Interviewer: Let's start with the surface the binder covers. The target is a DUF961 domain-containing protein from Collinsella, and the binder is a nanobody, a single antibody domain. Both chains are numbered sequentially as shown.

Target sequence: MAYKLDLNGHRFFLAGNSIAYEYDRATNQRTDKIEGVRFDVVDLQNGYEHLNVLVAGAPTLLFDPDNDEIPTGTEVVFTNLNARPYVGRNGRIAVTASADACRLANQQRGKE

Starting binder sequence: EVQLVESGGGLVQAGGSLRLSCVASGITLSNFQSAWYRQPPGNERDWVATILRDNPYYADSVKGRFTVSRDNAKNTLYLQMNSLEPEDTATYYCWDRRRQIWGQGTLVTVSS

Predicted structure:
């Protein structure tokens, strides 16, 4: 059982999004099975450190990673953000994170 | 009024093909992101395919058999389904990012 980081109240700026693929642990290779979307965000309450958040399921991107620039200060909100520490390849503490959804903070649901 | 209308469903034997269409009215389909989902009888809605501008992405279960495309001049999203299997039986829905709306669905039944 692993400890979870408390990111409640944290604000995040989007730095990137990309299609996430599953890895085969036996071969240590990426498969062509889509896992979802990975969101690269900057945590405004943690020294502007980057956090990589997996949203599993359909690859619903907020921006086209090949053709769009993400405007500076694009804030996103996660549903059920869940983050836990692990020891990375370099022996330093890193964070793995997931969420049920990601949306633009100022996104409005149009009535029209 | 704003709506998405799917069509092209029906009964087909295993190994057969169908082409689904999704026509948007009252709204222009997003040039960025549109998708197909399906809901098998008694099950949750599953992601099938997404088109991001010109780049298609597919769920593992349909890769190589289904092709998603968009015709902006006709304001229509398509799903070409080949080599159909009984497990493809579902109500198929289109989704578009511009208004984040769903269509009414079209039933596809694949018999053995």
């Amino acid at each position: 059982m692993a400890y979870k980081l408390d990111l409640n109240g944290h604000r995040f700026f989007l730095a990137g999004n990309s299609i996430a693929y599953e890895y085969d642990r036996a071969t240590n290779q990426r498969t062509d099975k889509i896992e979802g979307v990975r969101f690269d965000v900057v945590d405004l309450q943690n020294g502007y450190e980057h956090l990589n958040v997996l949203v599993a399921g359909a690859p619903t991107l907020l921006f086209d990673p090949d053709n769009d620039e993400i405007p500076t200060g694009t804030e996103v909100v996660f549903t059920n953000l869940n983050a836990r520490p692990y020891v990375g390849r370099n022996g330093r503490i890193a964070v793995t994170a997931s969420a049920d959804a990601c949306r633009l903070a100022n996104q409005q649901r149009g009535k029209e | 009024e704003v709506q998405l209308v799917e069509s092209g469903g029906g009964l087909v034997q295993a190994g057969g093909s169908l082409r689904l269409s999704c026509v948007a009215s009252g709204i222009t389909l997003s040039n960025f992101q549109s998708a197909w989902y399906r809901q098998p009888p008694g099950n949750e809605r599953d992601w099938v395919a997404t088109i991001l501008r010109d780049n298609p992405y597919y769920a593992d279960s349909v890769k190589g058999r289904f092709t998603v495309s968009r015709d902006n001049a006709k304001n229509t999203l398509y799903l070409q389904m080949n080599s159909l299997e009984p497990e493809d039986t579902a109500t198929y829905y289109c989704w578009d990012r511009r208004r984040q709306i769903w269509g009414q669905g079209t039933l596809v039944t694949v018999s053995s």

What does that surface look like?

Designer: Its centre is a greasy loop, target residues Ala58 to Phe63, running into an acidic stretch with Asp64, Asp66 and Asp68. Ile19 and Ile34 form an oily patch to one side. The binder's three variable loops, CDR1 to CDR3, cover most of this, while its framework residues Tyr37 and Trp47 rest on Ala58 and Pro59. Structures and verdicts alike are computed: each binding call rests on scores of predicted interfaces, not on measurements.

Interviewer: The first candidate is p.Arg53Ala/p.Trp95Thr. Where is it predicted to stand relative to the working design in binding the target?

Designer: Behind it, by prediction, so the starting binder remains the working design. Arg53, in CDR2, forms a salt bridge with target Asp64, and Trp95, in CDR3, lies against Thr60. Alanine has no charge and threonine no broad ring, which may be why the model no longer places the binder reliably. The pair can't be separated.

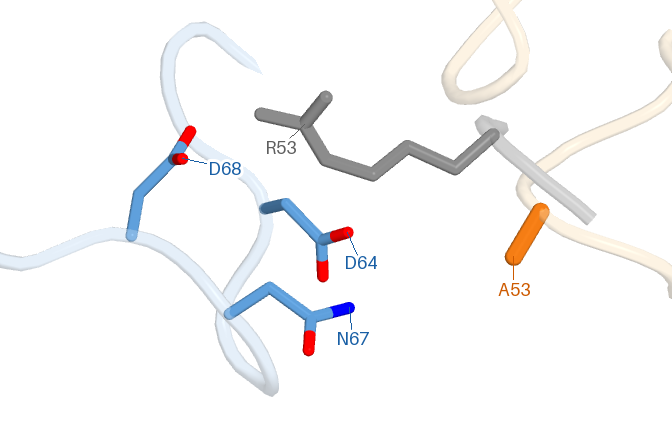
Close-up of p.Arg53Ala, with the old side chain in gray, the new one in orange and target residues Asp64, Asn67 and Asp68 in blue. These views use one predicted model apiece and draw its polar contacts as dashes; a bond that most other predictions lack is treated as absent in the text.

Interviewer: Next is p.Leu52Pro, alone. Is it a predicted upgrade or downgrade?

Designer: A downgrade, by prediction, and it is not carried forward. Leu52, in CDR2, only brushes target Ile19 and Leu61, so little direct contact is at stake. Proline stiffens the backbone, and that may disturb the loop; the variant's placement is too uncertain to show which contacts survive.

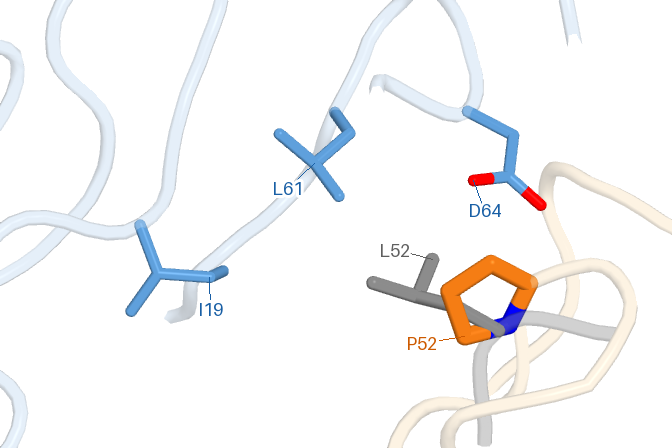
Close-up of p.Leu52Pro, with target residues Ile19, Leu61 and Asp64.

Interviewer: Now p.Thr50Gln/p.Tyr57Trp, both in CDR2. Is the target expected to be bound less tightly?

Designer: No, about equally tightly in the predictions, and the working design stays as it was. Thr50 touches target Pro59 and Tyr57 covers Ile34. Tryptophan is still a large aromatic, which may help it stand in for tyrosine, but the modelled pose is too unsure to confirm that.

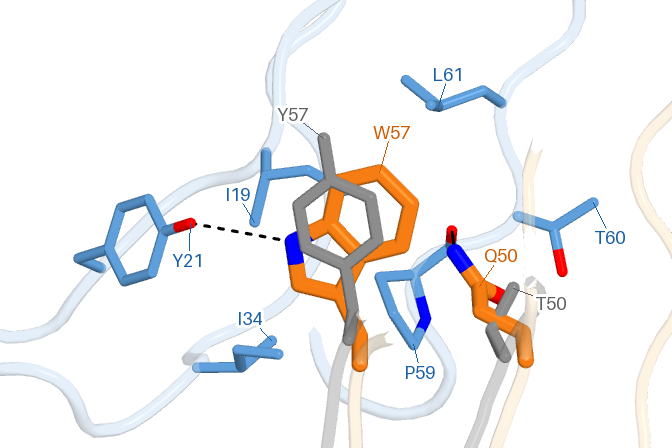
Close-up of p.Thr50Gln and p.Tyr57Trp, with target residues Ile19, Tyr21, Ile34, Pro59, Thr60 and Leu61.

Interviewer: Back to position 53, with p.Arg53Phe by itself. What does it do to predicted affinity?

Designer: It lowers it, so arginine stays. Phenylalanine is bulky but uncharged, and so cannot replace the salt bridge to target Asp64. That loss is the likeliest reason, though no dependable placement emerges for the variant.

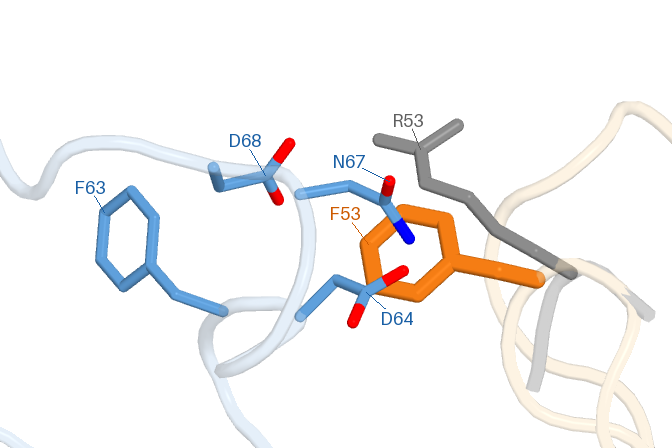
Close-up of p.Arg53Phe, laid onto the earlier design's pose, with target residues Phe63, Asp64, Asn67 and Asp68.

Interviewer: Then a triple mutation, p.Phe32Leu/p.Arg53Met/p.Tyr57Lys. Is the complex predicted to be more or less stable?

Designer: Less stable, in the model's estimate, and the candidate is dropped. Phe32, in CDR1, lies over target Leu61, Phe63 and Asp64. Arg53 pairs with Asp64, and Tyr57 sits on Ile34. The set gives up two aromatic rings and a useful charge, a plausible cause, but the blame can't be divided and the new contacts can't be read.

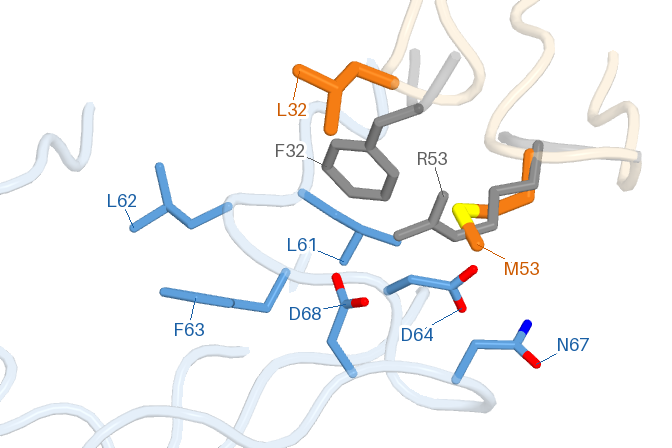
Close-up of p.Phe32Leu and p.Arg53Met, laid onto the earlier design's pose, with target residues Leu61, Leu62, Phe63, Asp64, Asn67 and Asp68.

Interviewer: p.Tyr57Arg/p.Arg97Lys is next. Where does this candidate stand against the working design, as predicted?

Designer: Behind it, so neither mutation is kept. Arg97, in CDR3, rests on target Leu62 and hydrogen-bonds to its backbone; Tyr57 covers Ile34. A charged arginine suits an oily isoleucine poorly, which may contribute. The model finds no trustworthy arrangement, so lysine's share is unknown.

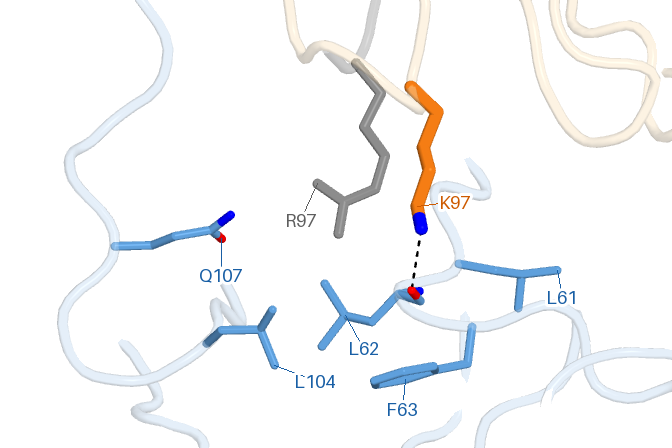
Close-up of p.Arg97Lys, with target residues Leu61, Leu62, Phe63, Leu104 and Gln107.

Interviewer: Lysine at 97 returns in p.Phe32Leu/p.Tyr58Trp/p.Arg97Lys. Upgrade or downgrade, by prediction?

Designer: Neither; it is predicted to be a sideways move, and the working design is unchanged. The pose shifts. Leu32 loses Phe32's hold on the target, and Trp58, in CDR2, merely grazes Ile34, where Tyr58 had no steady contact. Lys97 lies along Thr60 and Leu62. Gln33 gains Leu61 and Leu52 gains Asp64, which may offset the loss.

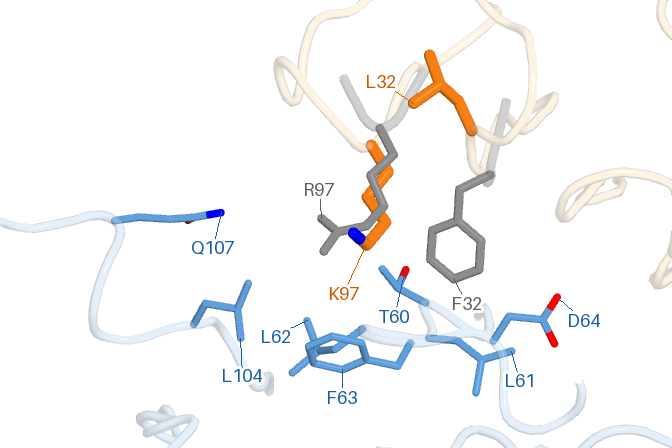
Close-up of p.Phe32Leu and p.Arg97Lys, with target residues Thr60, Leu61, Leu62, Phe63, Asp64, Leu104 and Gln107.

Interviewer: A single mutation in CDR3 now, p.Arg99Phe. Is the target predicted to be bound less tightly?

Designer: No, more tightly, by prediction, and Phe99 joins the working design. Neither the old arginine nor the new phenylalanine holds the target steadily. The one gain is elsewhere: framework Lys63 hydrogen-bonds to the backbone of target Asp32. The contacts don't really explain the improvement.

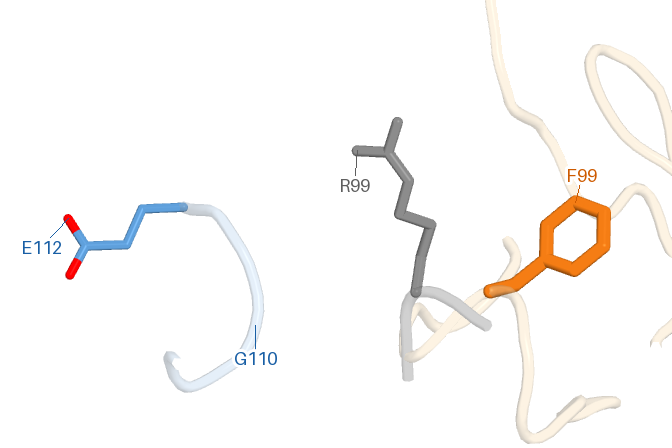
Close-up of p.Arg99Phe, with target residues Gly110 and Glu112.

Interviewer: On that background comes p.Gln33Phe/p.Thr50Ala/p.Tyr57Met. What happens to predicted affinity?

Designer: It drops sharply, and all three are rejected. Gln33, in CDR1, hydrogen-bonds to the backbone of target Leu61. Thr50 touches Pro59, and Tyr57 now spans Ile19 and Ile34. Phenylalanine's side chain can't make Gln33's hydrogen bond, one possible factor, but the three changes are tangled together and the pose is unreliable.

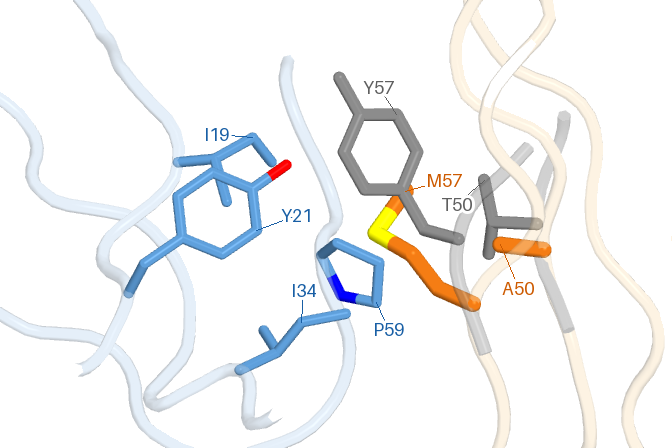
Close-up of p.Thr50Ala and p.Tyr57Met, with target residues Ile19, Tyr21, Ile34 and Pro59.

Interviewer: The next candidate is p.Asn55Lys/p.Arg97Tyr/p.Gln100Asp. Is the complex predicted to be more or less stable?

Designer: Much more stable, by prediction, and all three mutations enter the working design. Asn55, in CDR2, had no steady contact; Lys55 forms salt bridges with target Asp64 and Asp66. Tyr97 gives up the backbone bond to Leu62 and sits on Thr60, while Asp100 touches nothing steadily. The pose moves, with Arg53 reaching Asp68 and Phe32 reaching Leu62, though Thr50 leaves Pro59 and Leu52 leaves Ile19. Positive charge facing acidic residues is the natural inference, but the trio arrives together.

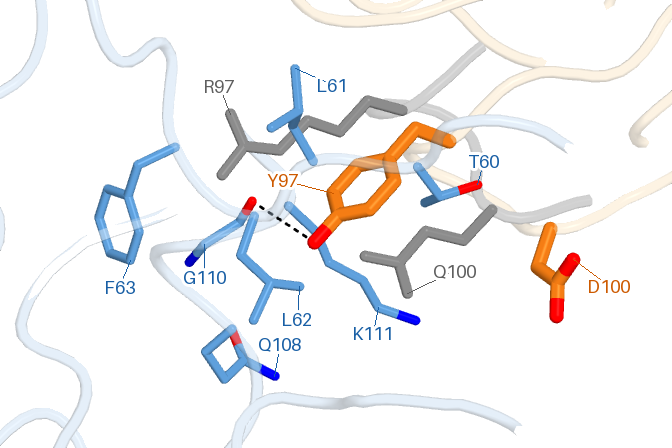
Close-up of p.Arg97Tyr and p.Gln100Asp, with target residues Thr60, Leu61, Leu62, Phe63, Gln108, Gly110 and Lys111.

Interviewer: From there, p.Gln33Thr/p.Tyr58Ile. Where is it predicted to stand?

Designer: Far behind the working design, which stays put. Thr33 keeps the hydrogen bond to the backbone of target Leu61, so losing that bond isn't the explanation. Ile58 loses Tyr58's faint touch on Ile34. As the pose shifts, Phe32 comes away from Leu61, Leu62 and Phe63, a likelier source of trouble, despite new contacts from Thr50 to Pro59 and from Tyr57 to Pro59 and Leu61.

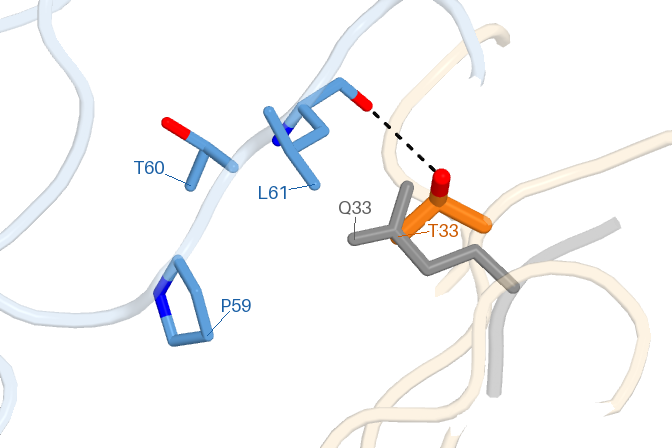
Close-up of p.Gln33Thr, with target residues Pro59, Thr60 and Leu61.

Interviewer: What about p.Phe32Tyr/p.Tyr57Phe/p.Trp95Val: a predicted upgrade or a downgrade?

Designer: A steep downgrade, by prediction, so none is adopted. Phe32 covers target Leu61 through Asp64, whereas Tyr32 just skims Leu62. Phe57 keeps Ile19 and Ile34 and adds Pro59. Val95 loses a light touch on Thr60, and Tyr37 parts from Ala58. Tyrosine's added hydroxyl may fit the greasy loop badly, though the trio leaves that unproven.

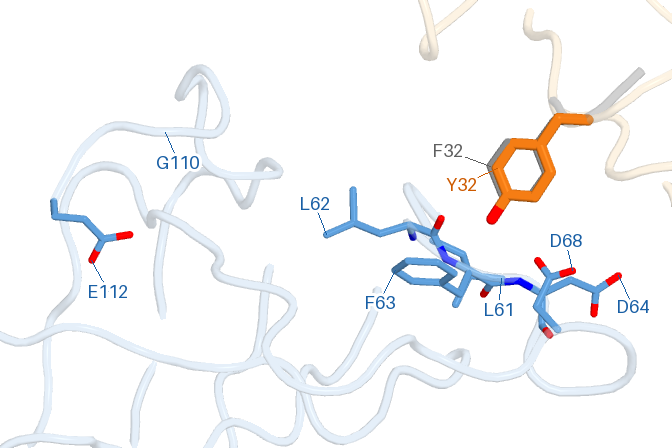
Close-up of p.Phe32Tyr, with target residues Leu61, Leu62, Phe63, Asp64, Asp68, Gly110 and Glu112.

Interviewer: Position 53 again, with p.Arg53Asn alone. Is weaker binding predicted?

Designer: Yes, the target is predicted to be bound less tightly, and Arg53 remains. It bridges target Asp64 and Asp68; the neutral asparagine manages only a hydrogen bond to Asp64. Lys55 also loses its salt bridges to Asp64 and Asp66, and Phe32 leaves Leu62. Missing positive charge is the simplest inference.

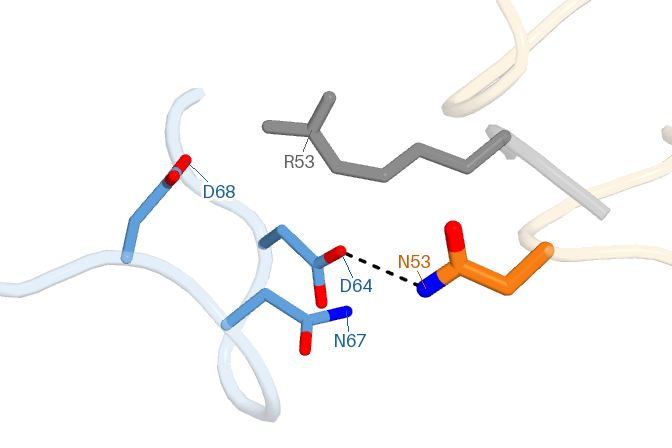
Close-up of p.Arg53Asn, with target residues Asp64, Asn67 and Asp68.

Interviewer: And p.Leu52Gly, another single mutation. What does it do to predicted affinity?

Designer: It lowers it greatly, so leucine stays. In the current pose Leu52 rests on target Leu61 and Asp64. Glycine has no side chain to do that, the probable root of the problem. The pose shifts, Phe32 leaves Leu62 and Lys55 loses Asp64, while Gln33 picks up a hydrogen bond to the backbone of Pro59.

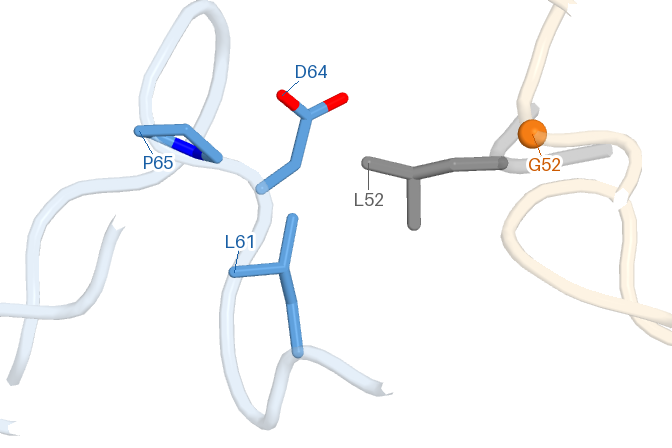
Close-up of p.Leu52Gly, with target residues Leu61, Asp64 and Pro65.

Interviewer: Now p.Lys55Ile/p.Tyr97Asn. Is the complex expected to be more or less stable?

Designer: Far less stable, by prediction, and both changes are discarded. Ile55 can't form Lys55's salt bridges to target Asp64 and Asp66, and Asn97 loses Tyr97's contact with Thr60. The pose shifts: Arg53 swaps Asp68 for Asp66, and Tyr57 gains Tyr21 and Pro59, but Phe32 leaves Leu62 and Tyr37 leaves Ala58. Lost charge and a lost ring are both plausible causes.

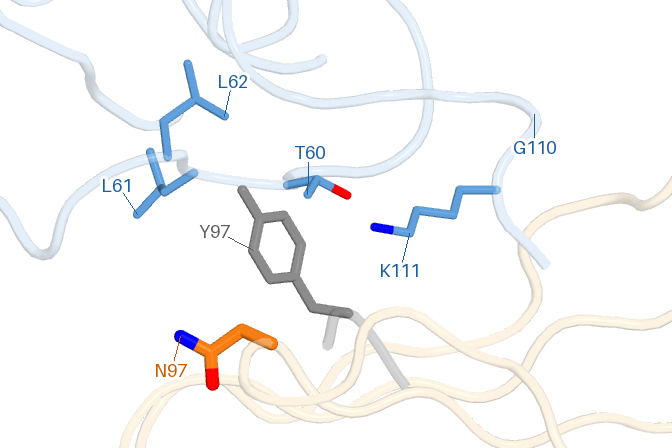
Close-up of p.Tyr97Asn, with target residues Thr60, Leu61, Leu62, Gly110 and Lys111.

Interviewer: Where is p.Tyr57Asp/p.Arg98Leu predicted to stand against the working design?

Designer: Well behind it, so nothing changes. Tyr57 covers target Ile19 and Ile34, a poor setting for a negatively charged aspartate, which may be the main fault. Arg98, in CDR3, only skims Lys111. The variant's pose is too doubtful to say more.

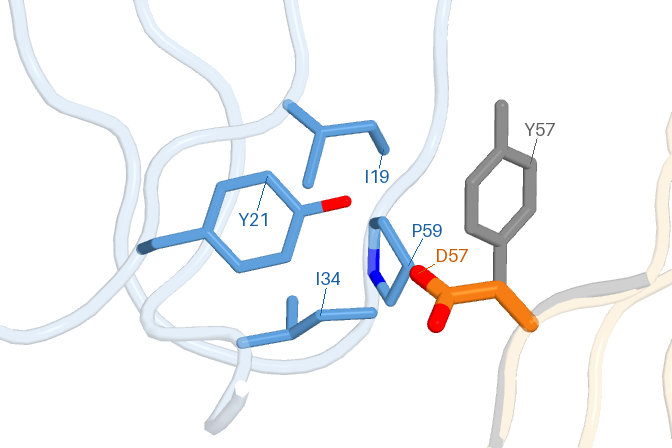
Close-up of p.Tyr57Asp, laid onto the earlier design's pose, with target residues Ile19, Tyr21, Ile34 and Pro59.

Interviewer: Next, p.Thr28Ile/p.Asp100Gln, which restores the original residue at 100. Upgrade or downgrade, by prediction?

Designer: An upgrade, by prediction, and both are carried forward. Position 28, in CDR1, has no steady contact before or after. Gln100 lightly meets target Gln107, Gly110 and Lys111, where Asp100 held nothing. Tyr97 also gains Leu62, while Phe32 gives up Leu61. These modest changes don't clearly explain the gain or show which mutation matters.

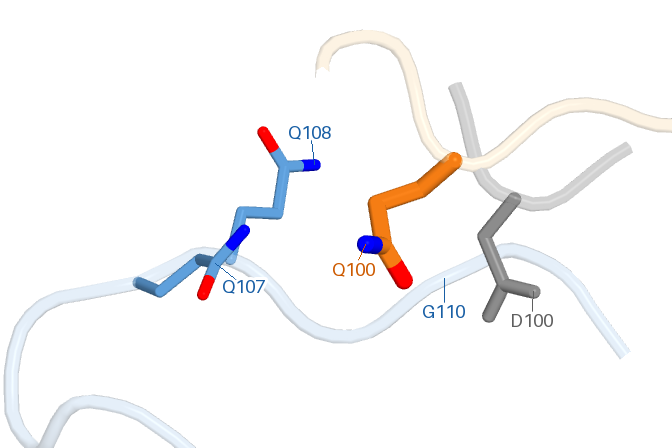
Close-up of p.Asp100Gln, with target residues Gln107, Gln108 and Gly110.

Interviewer: Then p.Leu52Arg/p.Lys55Arg/p.Tyr97Arg. Is the target predicted to be bound less tightly?

Designer: Yes, much less tightly, and the working design holds. Arg52 trades target Asp64 for Leu61. Arg55 only grazes Asp66, where Lys55 bridges Asp64 and Asp66. Arg97 hydrogen-bonds to the backbone of Leu61 and Leu62 but loses Thr60 and Gln107. Tyr57 gains Pro59 and Trp95 gains Thr60, yet Phe32 leaves Leu62 and Arg53 leaves Asp68. Weaker pairing with the acidic stretch may be to blame, so positive charge alone seems insufficient.

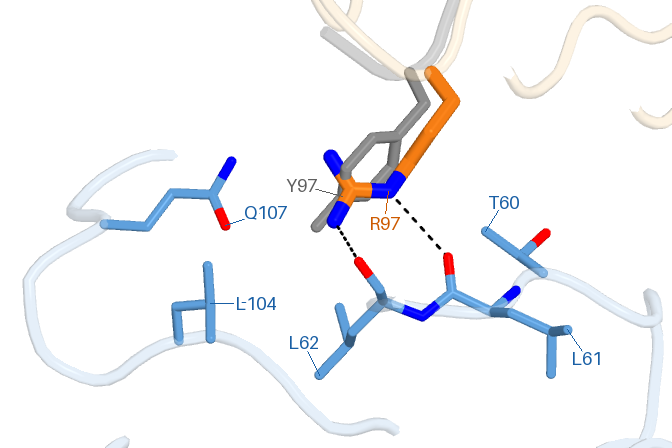
Close-up of p.Tyr97Arg, with target residues Thr60, Leu61, Leu62, Leu104 and Gln107.

Interviewer: And p.Phe99Asn/p.Gln100Asp. What does that do to predicted affinity?

Designer: It leaves it about unchanged, so the working design stands. Neither residue at 99 holds the target steadily, and Asp100 skims Gly110 and Glu112 much as Gln100 skims its neighbours. With so little contact at stake, a small effect is unsurprising.

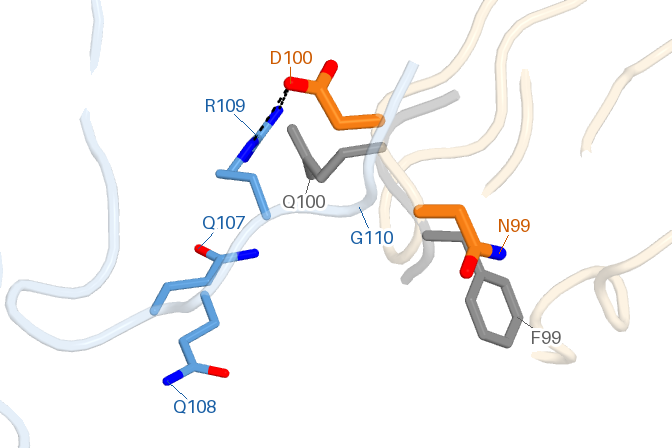
Close-up of p.Phe99Asn and p.Gln100Asp, with target residues Gln107, Gln108, Arg109 and Gly110.

Interviewer: Which design comes out best overall?

Designer: The one carrying p.Thr28Ile/p.Asn55Lys/p.Arg97Tyr/p.Arg99Phe relative to the start. It is predicted to bind far better than the starting binder, with a confidently modelled interface.

Final binder sequence: EVQLVESGGGLVQAGGSLRLSCVASGIILSNFQSAWYRQPPGNERDWVATILRDKPYYADSVKGRFTVSRDNAKNTLYLQMNSLEPEDTATYYCWDYRFQIWGQGTLVTVSS

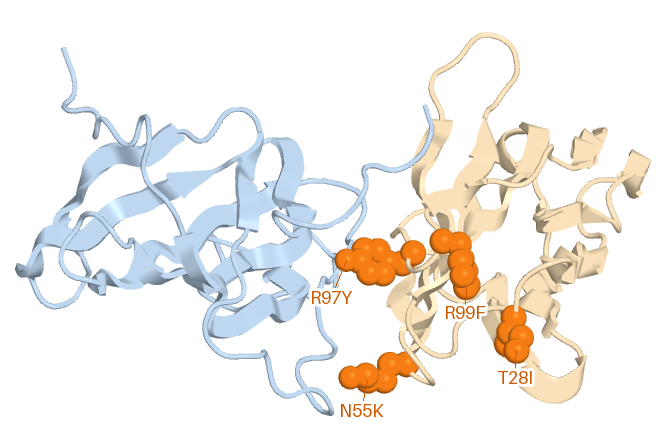
The whole final complex, with the target in pale blue, the binder in pale orange and the side chains that differ from the start as orange spheres.

Interviewer: So what does this target want from a binder?

Designer: The predictions favor positive charge facing the acidic stretch. Arg53 is the clearest case: both single replacements, phenylalanine and asparagine, fall behind. Lys55 looks valuable beside it, but it was only ever changed in company, and arginine there is no proven substitute.

Leu52 should stay a mid-sized greasy residue: proline and glycine each lose alone. Position 32 favors phenylalanine over the Leu61 to Asp64 stretch, though leucine is tolerated in one combination. Position 57 favors a broad aromatic over Ile19 and Ile34. Tryptophan holds level alongside another change, while charged residues and methionine appear only in losing sets.

At 97, tyrosine against Thr60 and Leu62 belongs to the best design, but its own effect is never isolated. Gln33 is best left alone, since both sets that change it lose heavily. Tyr37 and Trp47 sit on Ala58 and Pro59 throughout the best model, untested. Positions 28, 99 and 100 touch little, so their effects are harder to reason about.

What to avoid, then, is removing charge opposite the aspartates, placing charge on the isoleucines, or loosening the CDR2 loop at Leu52.